# Designing an antibody Fv against a LuxR family regulator

The starting design is an antibody Fv set against a LuxR family regulatory protein from Thermoflexibacter ruber, or possibly one domain of it. All structures and effects described here come from computation, not from experiment.

Target: MLNPANPLTKTEQRIFEVIGSGIISNKAIGNRLSISQHTVKNHKENIKQKLKLTTCQELLELAVQSKQFSPEEKTEE

Starting design: VH: EVKLLESGPGLVAPSESLSITCTISGFSLKDALVSWIRQPPGKGLEWLGVISSKGNTAFNSLFKSRLSITRDNSKSQVFLEMDSLQTDDTAMYYCAKAFLLPLFDYWGQGTSVTVSS VL: EIVMTQSPKFMSTSIGDRVNITCKATQNVSFILTWYQQKPGQSPQALIFLASNRYTGVPARFTGSGSGTDFTLTINNVKSEDLADYFCLQTRSPPATFGSGTKLEIK

Here is the predicted structure of the unmutated complex.
């Protein structure tokens, strides 16, 4: 359930934003954020639990969709 | 408890501007997206635009030239401004909260705006 | 723009019935679809997010299913308080677009 009582942590938000730019492998995310790919895997599982997702593909699609509605990362044309 | 409350002018003359305030409680604007949505009488809902948790905005292209969305984090308020109103801008106007994504989980009660001479 | 078409537009049902409301998209919206209930004189309230997940406090008799372009909201064991308009929302691609709506009446 999406609610303020169980928000993404700062690190989880950073990972979610990186996934939204199309970077999905644990290794690539870890390199980008200077954390181990094991740590990335654990954070991705936590994000999926908080957002009620079952697959990494769902996580990818949701993160990409969120970027499309985020003016900071989005180009109008 | 998450709450949103819209406050607007009620009646606007054609060609004038609209200003609506959304006052929020139970969450920080820095942690959520807030969208504006309207519902013309007897018609479907229309998404107008969004302000992100970082304060950046995006608008539905149909309305983009007439819309401004701003916020005041210290007052917990989001503002919608729309220029050059016509009679077909008559609608119920809502603000709605999304946590991280534009999945609007909490809506305000809405404020009625009538555009008439 | 992705057009969301609901069916039926109107439905009259009896307490205890099962109701299916469908939402069809002109383009693939994957699973990124939300269902809302709007009771007369009230603002919309969220029922289902990401096609199939109930929001907190939503009775278990409401279920969502589907993906891609075809989605269904099912109301089992309809109760008198279910008198409302129901509509879907896609947020897969901007602009966010709402379904055409289904008015549910209770006999």
């Amino acid at each position: 359930m999406l609610n303020p009582a169980n928000p993404l942590t700062k690190t989880e938000q950073r990972i979610f934003e990186v996934i939204g730019s199309g970077i999905i492998s644990n290794k690539a995310i870890g390199n980008r954020l200077s954390i181990s790919q094991h740590t990335v895997k654990n954070h991705k599982e936590n994000i999926k639990q908080k957002l009620k997702l079952t697959t990494c593909q769902e996580l990818l699609e949701l993160a990409v969709q969120s970027k499309q509605f985020s003016p900071e990362e989005k180009t109008e044309e | 408890e998450v709450k949103l409350l819209e406050s607007g002018p009620g009646l606007v003359a054609p060609s004038e501007s609209l200003s609506i305030t959304c006052t929020i409680s139970g969450f920080s604007l820095k942690d959520a997206l807030v969208s504006w949505i309207r519902q013309p009488p007897g018609k479907g809902l229309e998404w107008l635009g969004v302000i992100s948790s970082k304060g950046n905005t995006a608008f539905n292209s149909l309305f983009k030239s007439r819309l401004s969305i701003t916020r005041d984090n210290s007052k917990s308020q989001v503002f919608l401004e729309m220029d050059s109103l016509q009679t077909d801008d008559t609608a119920m106007y809502y603000c709605a909260k999304a946590f991280l994504l534009p999945l609007f989980d909490y809506w305000g009660q809405g404020t009625s705006v009538t555009v008439s001479s | 723009e992705i057009v969301m078409t609901q069916s039926p537009k109107f439905m009259s049902t009896s307490i205890g019935d099962r109701v299916n409301i469908t939402c069809k998209a002109t383009q693939n919206v994957s699973f990124i679809l939300t269902w809302y209930q709007q009771k007369p004189g009230q603002s919309p309230q969220a029922l289902i997010f990401l096609a199939s997940n109930r929001y907190t406090g939503v009775p278990a008799r409401f279920t969502g299913s589907g993906s891609g372009t075809d989605f269904t909201l099912t109301i089992n064991n309809v109760k008198s308080e279910d008198l409302a308009d129901y509509f879907c929302l896609q947020t897969r691609s901007p602009p966010a677009t709402f379904g055409s709506g289904t008015k549910l009446e209770i006999k």

Numbering runs sequentially along each chain and follows no antibody scheme. Residues marked heavy or light belong to the binder, and all others to the target.

The heavy CDR-H3 loop lies across a largely nonpolar surface: heavy Leu100 meets Leu8 and Phe16, heavy Leu101 meets Phe16 and Leu62, and heavy Pro102 meets Phe69. Heavy Trp47 and light CDR-L3 also surround Phe69. Light CDR-L1 follows the helix bearing Glu58, Glu61, Leu62 and Gln65, while heavy CDR-H2 reaches the loop at Pro71 and Glu72.

## Trial 1: heavy F99L, light F31Q and light S93W

Heavy Phe99 rests on Pro7, light Phe31 lies against Leu53 and Glu58, and light Ser93 only grazes Gln68 and Phe69. Under these three replacements, predicted binding is worse, and the starting design stays.

The variant cannot be placed reliably on the target. Losing two aromatic rings or adding a bulky tryptophan could be responsible, but the effects cannot be separated.

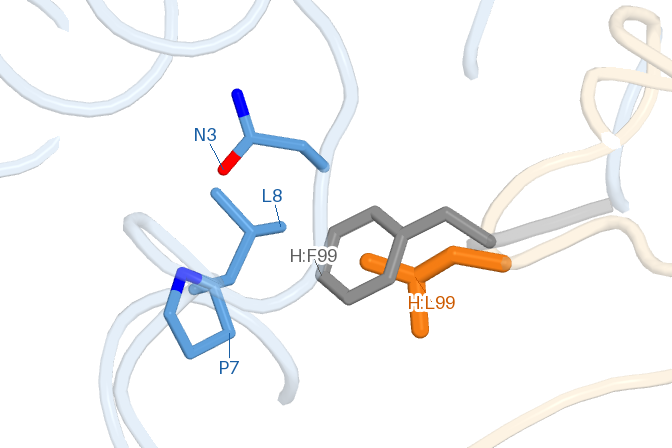
Heavy F99L laid onto the earlier pose near Asn3, Pro7 and Leu8, with the old side chain gray, the new one orange and target residues blue. Only one of the repeated predictions is pictured each time, with dashes for its possible hydrogen bonds; only those that persist from model to model count as bonds in the text.

## Trial 2: heavy F99I

Here the ring on Pro7 gives way to a branched aliphatic side chain. Predicted binding remains comparable, so the replacement is not kept.

Heavy Ile99 settles on Pro4 instead, and heavy Leu100 gains Leu51. This proline-rich loop seems to accept a nonpolar partner without requiring an aromatic one.

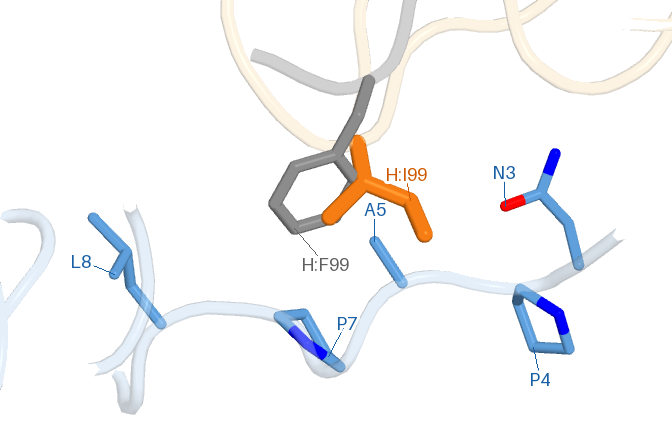
Heavy F99I beside Pro4, Pro7 and Leu8.

## Trial 3: heavy N56M, light N53T and light R92S

Heavy Asn56 sits against Pro71 and Glu72, light Asn53 touches Lys52, and light Arg92 skims Gln65, Gln68 and Phe69. The calculations indicate that this set disfavors complex formation, and it is dropped.

Light Thr53 keeps Lys52 and light Ser92 hydrogen bonds to Gln65, but heavy Met56 hardly reaches Glu72 and light Phe31 loses Leu53. The lost packing may outweigh the new bond.

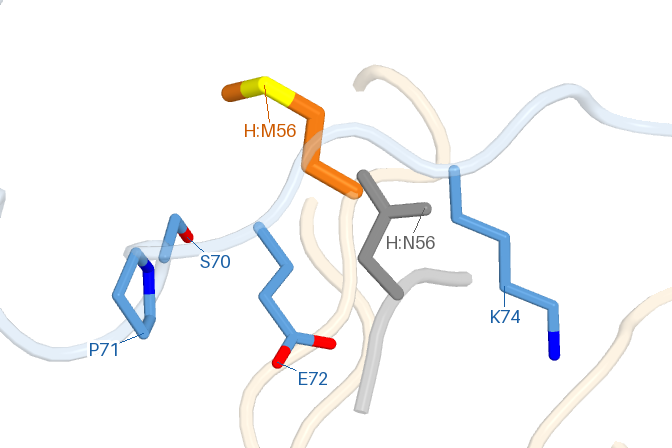
Heavy N56M near Ser70, Pro71, Glu72 and Lys74.

## Trial 4: heavy K54N

Heavy Lys54 forms salt bridges with Glu17 and Glu72. Its replacement appears inconsequential for predicted binding and is not adopted.

Heavy Asn54 merely brushes Pro71, while light Tyr55 and light Val58 pick up Leu2. The salt bridges may be worth little, as is common where water competes for charges, or the new packing may compensate.

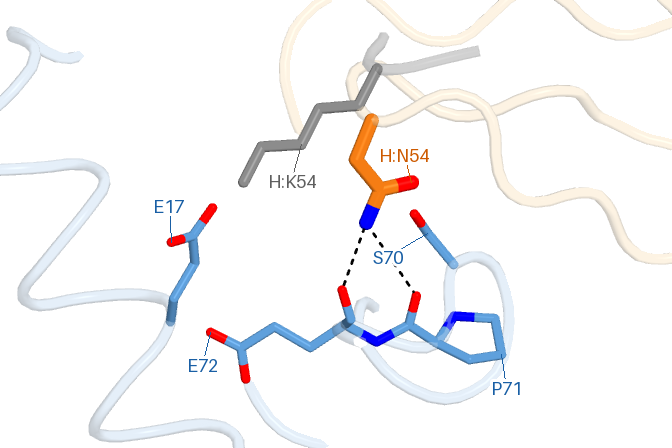
Heavy K54N with Glu17, Pro71 and Glu72.

## Trial 5: heavy V50L

Heavy Val50 is only just in reach of Phe69. With the longer leucine, interaction with the target is expected to be essentially unaffected, and valine stays.

Heavy Leu50 now packs against Phe69, and light Arg92 against Gln65. Phe69 already has several partners, so another probably adds little.

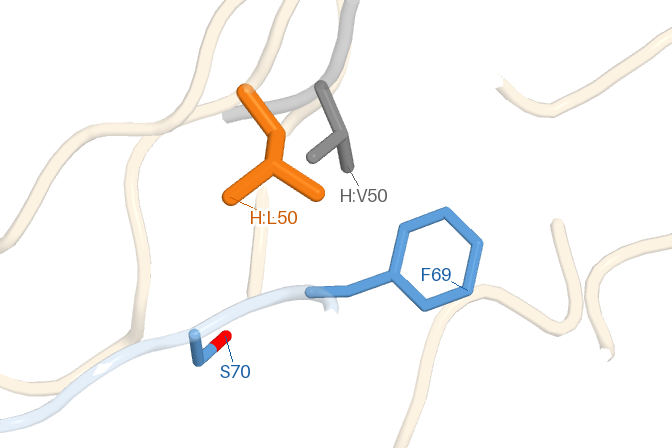
Heavy V50L next to Phe69 and Ser70.

## Trial 6: light I32F

Light Ile32 lies on Leu62 and Gln65. According to the structural model, phenylalanine leaves binding about the same, so the starting design still stands.

The ring adds Glu61, but the pose shifts. Heavy Leu100 trades Leu8 for Leu51 and Leu62, heavy Ser52 gains Pro71, heavy Trp47 leaves Phe69, and heavy Lys54 loses Glu17. Gains and losses seem to cancel.

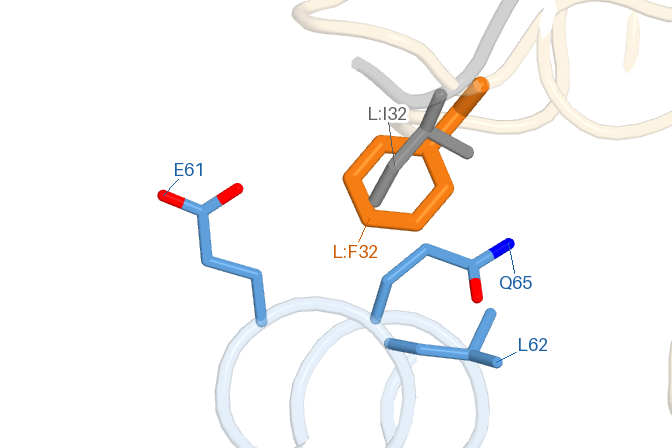
Light I32F against Glu61, Leu62 and Gln65.

## Trial 7: heavy L101I

Heavy Leu101 sits between Phe16 and Leu62. Under L101I, predicted binding is better, and this variant becomes the best design so far.

Heavy Ile101 keeps both partners and adds Leu51, while heavy Pro102 gains Ser66 and light Tyr55 gains Pro4. Leucine and isoleucine are the same size, so shape is the likely reason: branching nearer the backbone seems to fit this hydrophobic patch more closely.

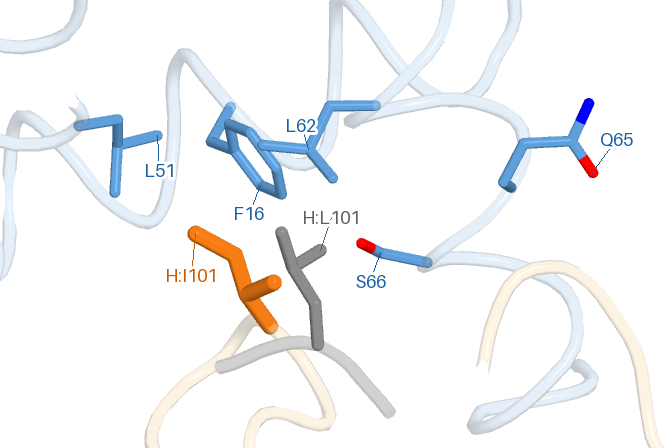
Heavy L101I among Phe16, Leu51 and Leu62.

## Trial 8: light Y55K

In the best design so far, light Tyr55 covers Asn3 and Pro4. Computed binding after Y55K remains comparable, and tyrosine is retained.

Light Lys55 makes only glancing contact with Met1 and Leu2, and light Phe49 loses Lys52. Packing at this spot on the target's N-terminal loop apparently contributes little.

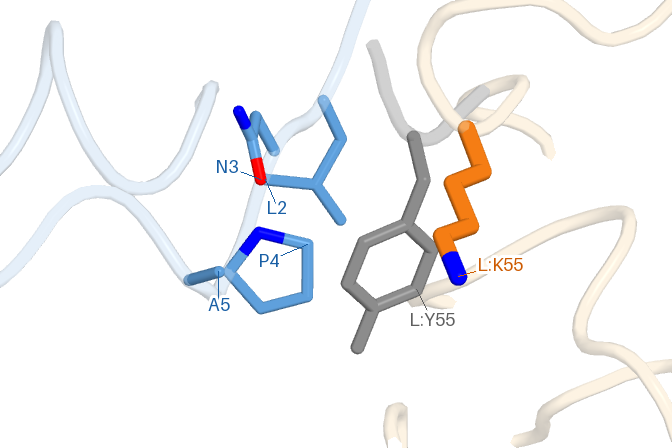
Light Y55K near Leu2, Asn3 and Pro4.

## Trial 9: heavy L100M

Heavy Leu100 now lies along Gln13, Phe16 and Glu17. The calculations indicate that methionine is neutral toward complex formation, so it is not carried forward.

Heavy Met100 holds Gln13 and Phe16 and exchanges Glu17 for Leu8. Heavy Asn56 gains Glu72, and heavy Tyr106 hydrogen bonds to the Met1 backbone. One nonpolar side chain seems to cover Phe16 about as well as the other.

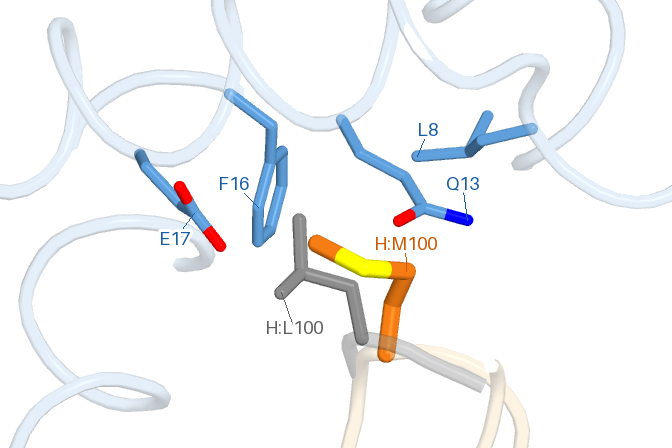
Heavy L100M with Leu8, Gln13, Phe16 and Glu17.

## Trial 10: heavy L100K, light F31V and light I32M

Heavy Leu100 contacts Gln13, Phe16 and Glu17, light Phe31 contacts Leu53 and Glu58, and light Ile32 contacts Leu62 and Gln65. Together the replacements appear strongly detrimental to predicted binding and are discarded.

No dependable pose emerges. A charge beside Phe16 and a smaller side chain over Leu53 are plausible causes, though neither is tested alone.

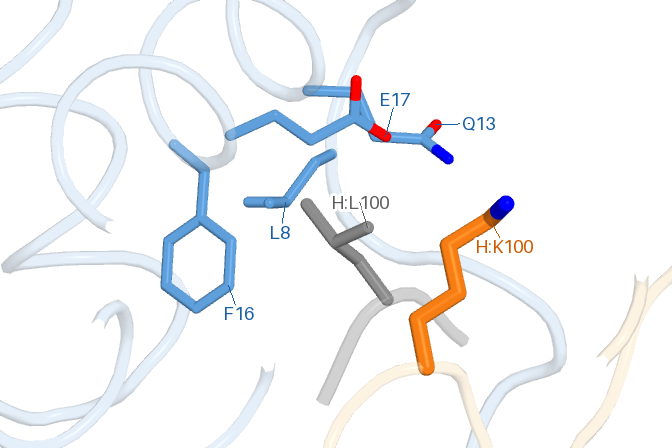
Heavy L100K near Gln13, Phe16 and Glu17.

## Trial 11: light R92F

Light Arg92 leans on Gln65. Under the R92F variant, interaction with the target is predicted to be favored. It joins heavy L101I in the best design so far.

Light Phe92 spans Glu61 and Gln65, although heavy Lys54 loses its salt bridge to Glu17. Glutamate and glutamine have nonpolar stems, and a flat ring may cover them better than a flexible, charged arginine does.

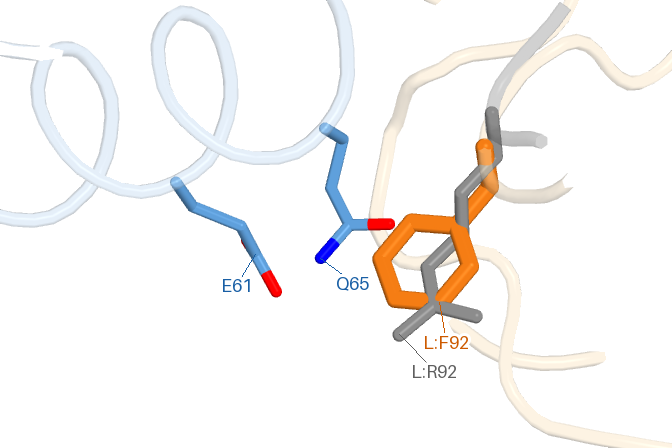
Light R92F beside Glu61 and Gln65.

## Trial 12: heavy N56L, heavy Y106V and light F31N

Heavy Asn56 hydrogen bonds to the Pro71 backbone and touches Pro71 and Glu73. Heavy Tyr106 meets Met1, and light Phe31 still covers Leu53 and Glu58. According to the structural model, these replacements greatly decrease binding, and none is kept.

The binder finds no convincing placement. Leucine cannot make the asparagine's hydrogen bond, and two rings disappear, so several causes are possible.

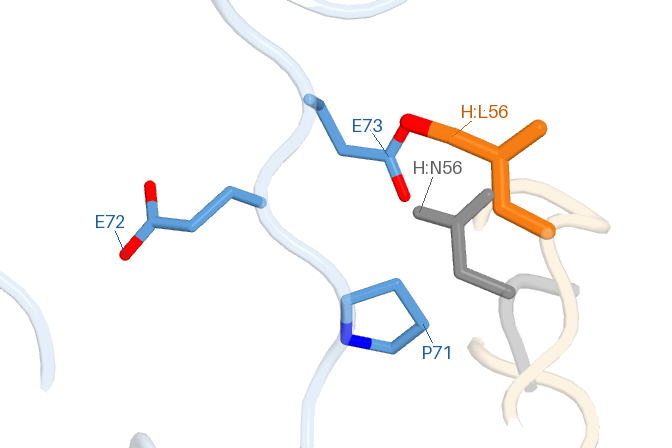
Heavy N56L near Pro71, Glu72 and Glu73.

## Trial 13: heavy P102W

Heavy Pro102 nestles against Ser66 and Phe69. Under P102W, predicted binding is far worse, so proline stays.

Heavy Trp102 reaches Leu51 and Leu62 and hydrogen bonds to Ser66. Heavy Phe99 gains Leu51 and heavy Ile101 gains Phe69, but heavy Ser52 loses Ser70, heavy Leu100 loses Gln13, and heavy Asn56 loses its bond to Pro71. The bulky ring probably rearranges a loop that proline held in shape, so new contacts come at the expense of the overall fit.

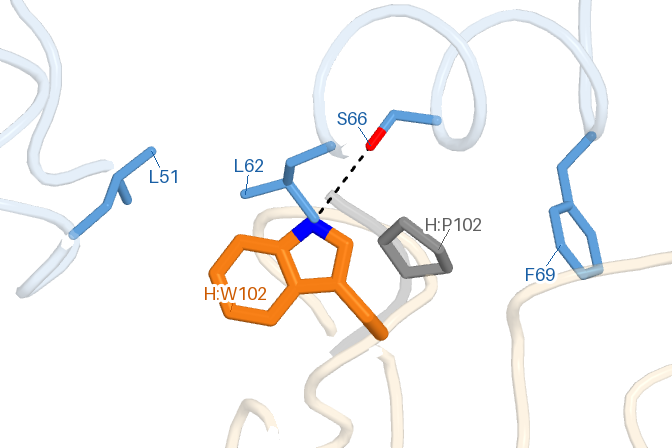
Heavy P102W among Leu51, Leu62, Ser66 and Phe69.

## Trial 14: heavy F99R

Heavy Phe99 at this stage touches Asn6 and Gln13. Predicted binding after F99R deteriorates sharply, and the replacement is rejected.

Heavy Arg99 lies on Pro7, and heavy Asn56 gains hydrogen bonds to the backbone of Glu72 and Lys74. These contacts do not explain the drop. Since isoleucine is tolerated here, an unpaired charge in nonpolar surroundings is a reasonable guess.

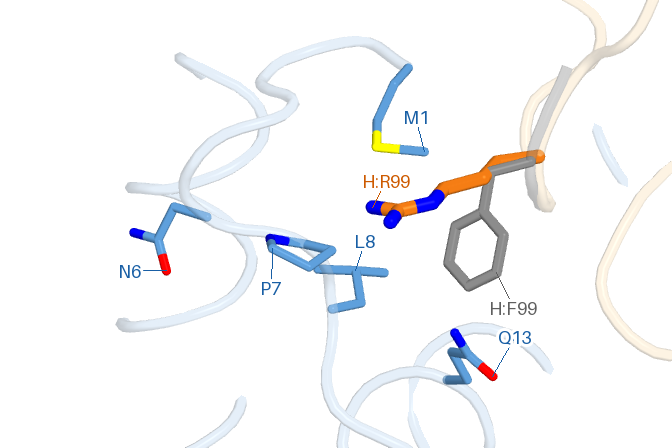
Heavy F99R near Asn6, Pro7 and Gln13.

## Trial 15: heavy T57S, heavy L100I and heavy D105N

Heavy Thr57 grazes Pro71, heavy Leu100 lies on Gln13, Phe16 and Glu17, and heavy Asp105 hydrogen bonds to the Ala5 backbone. The calculations indicate that this set favors complex formation, and all three enter the best design so far.

Heavy Ser57 and heavy Ile100 keep their predecessors' partners, while heavy Asn105 bonds to Asn3 instead. A closer fit at Phe16 or the removal of a charge might help, but no single replacement can be credited.

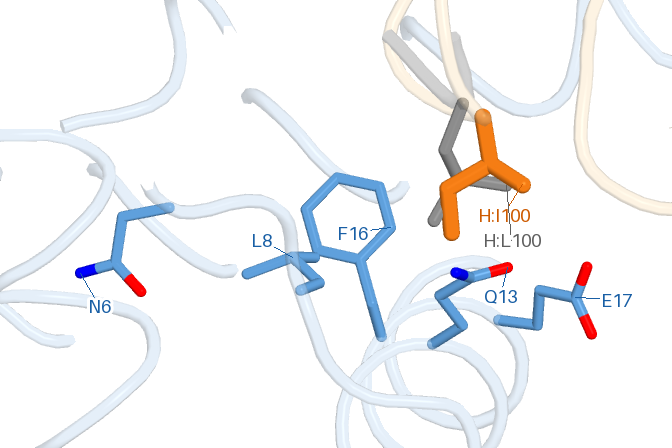
Heavy L100I against Gln13, Phe16 and Glu17.

## Trial 16: heavy L103K

Heavy Leu103, which touches Leu2 in the starting design, now has no consistent target contact. Lysine here appears severely detrimental to predicted binding, and leucine stays.

The variant has no trustworthy pose. Lost target contacts cannot account for this, but the leucine may support CDR-H3 from within the binder.

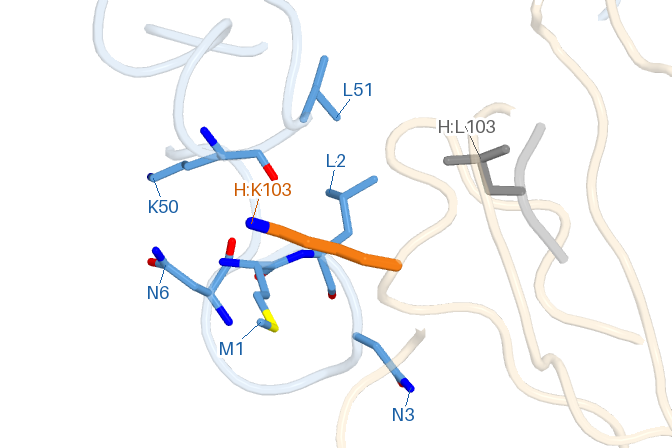
Heavy L103K laid onto the earlier pose near Leu2, Asn3, Lys50 and Leu51.

## The final design and what the target wants

The overall best design comes from trial 15 and carries heavy T57S, L100I, L101I and D105N with light R92F. It is predicted to bind far better than the start, with a confidently modelled interface.

Final design: VH: EVKLLESGPGLVAPSESLSITCTISGFSLKDALVSWIRQPPGKGLEWLGVISSKGNSAFNSLFKSRLSITRDNSKSQVFLEMDSLQTDDTAMYYCAKAFIIPLFNYWGQGTSVTVSS VL: EIVMTQSPKFMSTSIGDRVNITCKATQNVSFILTWYQQKPGQSPQALIFLASNRYTGVPARFTGSGSGTDFTLTINNVKSEDLADYFCLQTFSPPATFGSGTKLEIK

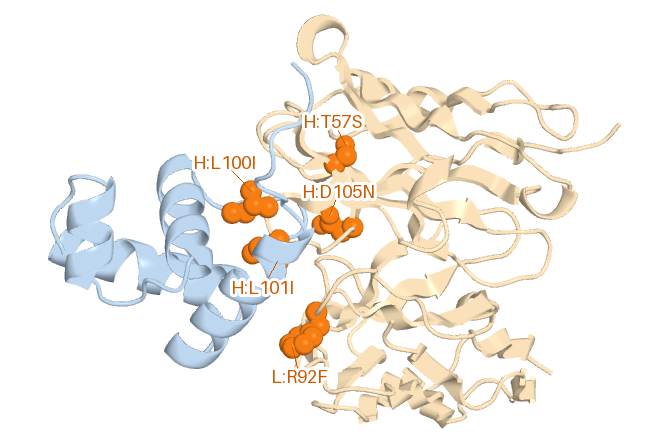
The final complex, with the target pale blue, the binder pale orange and side chains that differ from the start as orange spheres.

The predictions favor a close nonpolar fit between CDR-H3 and the patch formed by Phe16, Leu51 and Leu62. That means isoleucine at heavy 101, isoleucine, leucine or methionine at heavy 100, and phenylalanine or isoleucine at heavy 99. Compact heavy Pro102 suits Ser66 and Phe69, with heavy Trp47 and light CDR-L3 completing the cover around Phe69.

Along the helix at Gln65, the predictions favor phenylalanine at light 92, while light 32 accepts isoleucine or phenylalanine. Light Phe31 over Leu53 and heavy Asn56 at Pro71 seem worth keeping: every variant that replaces either fares worse, though always with other changes present. Heavy 54 and light 55 are more forgiving.

The changes to avoid are positive charge in CDR-H3, at heavy 99 and 103 and possibly 100, and tryptophan's bulk at heavy 102. Extra contacts alone do not ensure better predicted binding, particularly when they disturb the existing fit.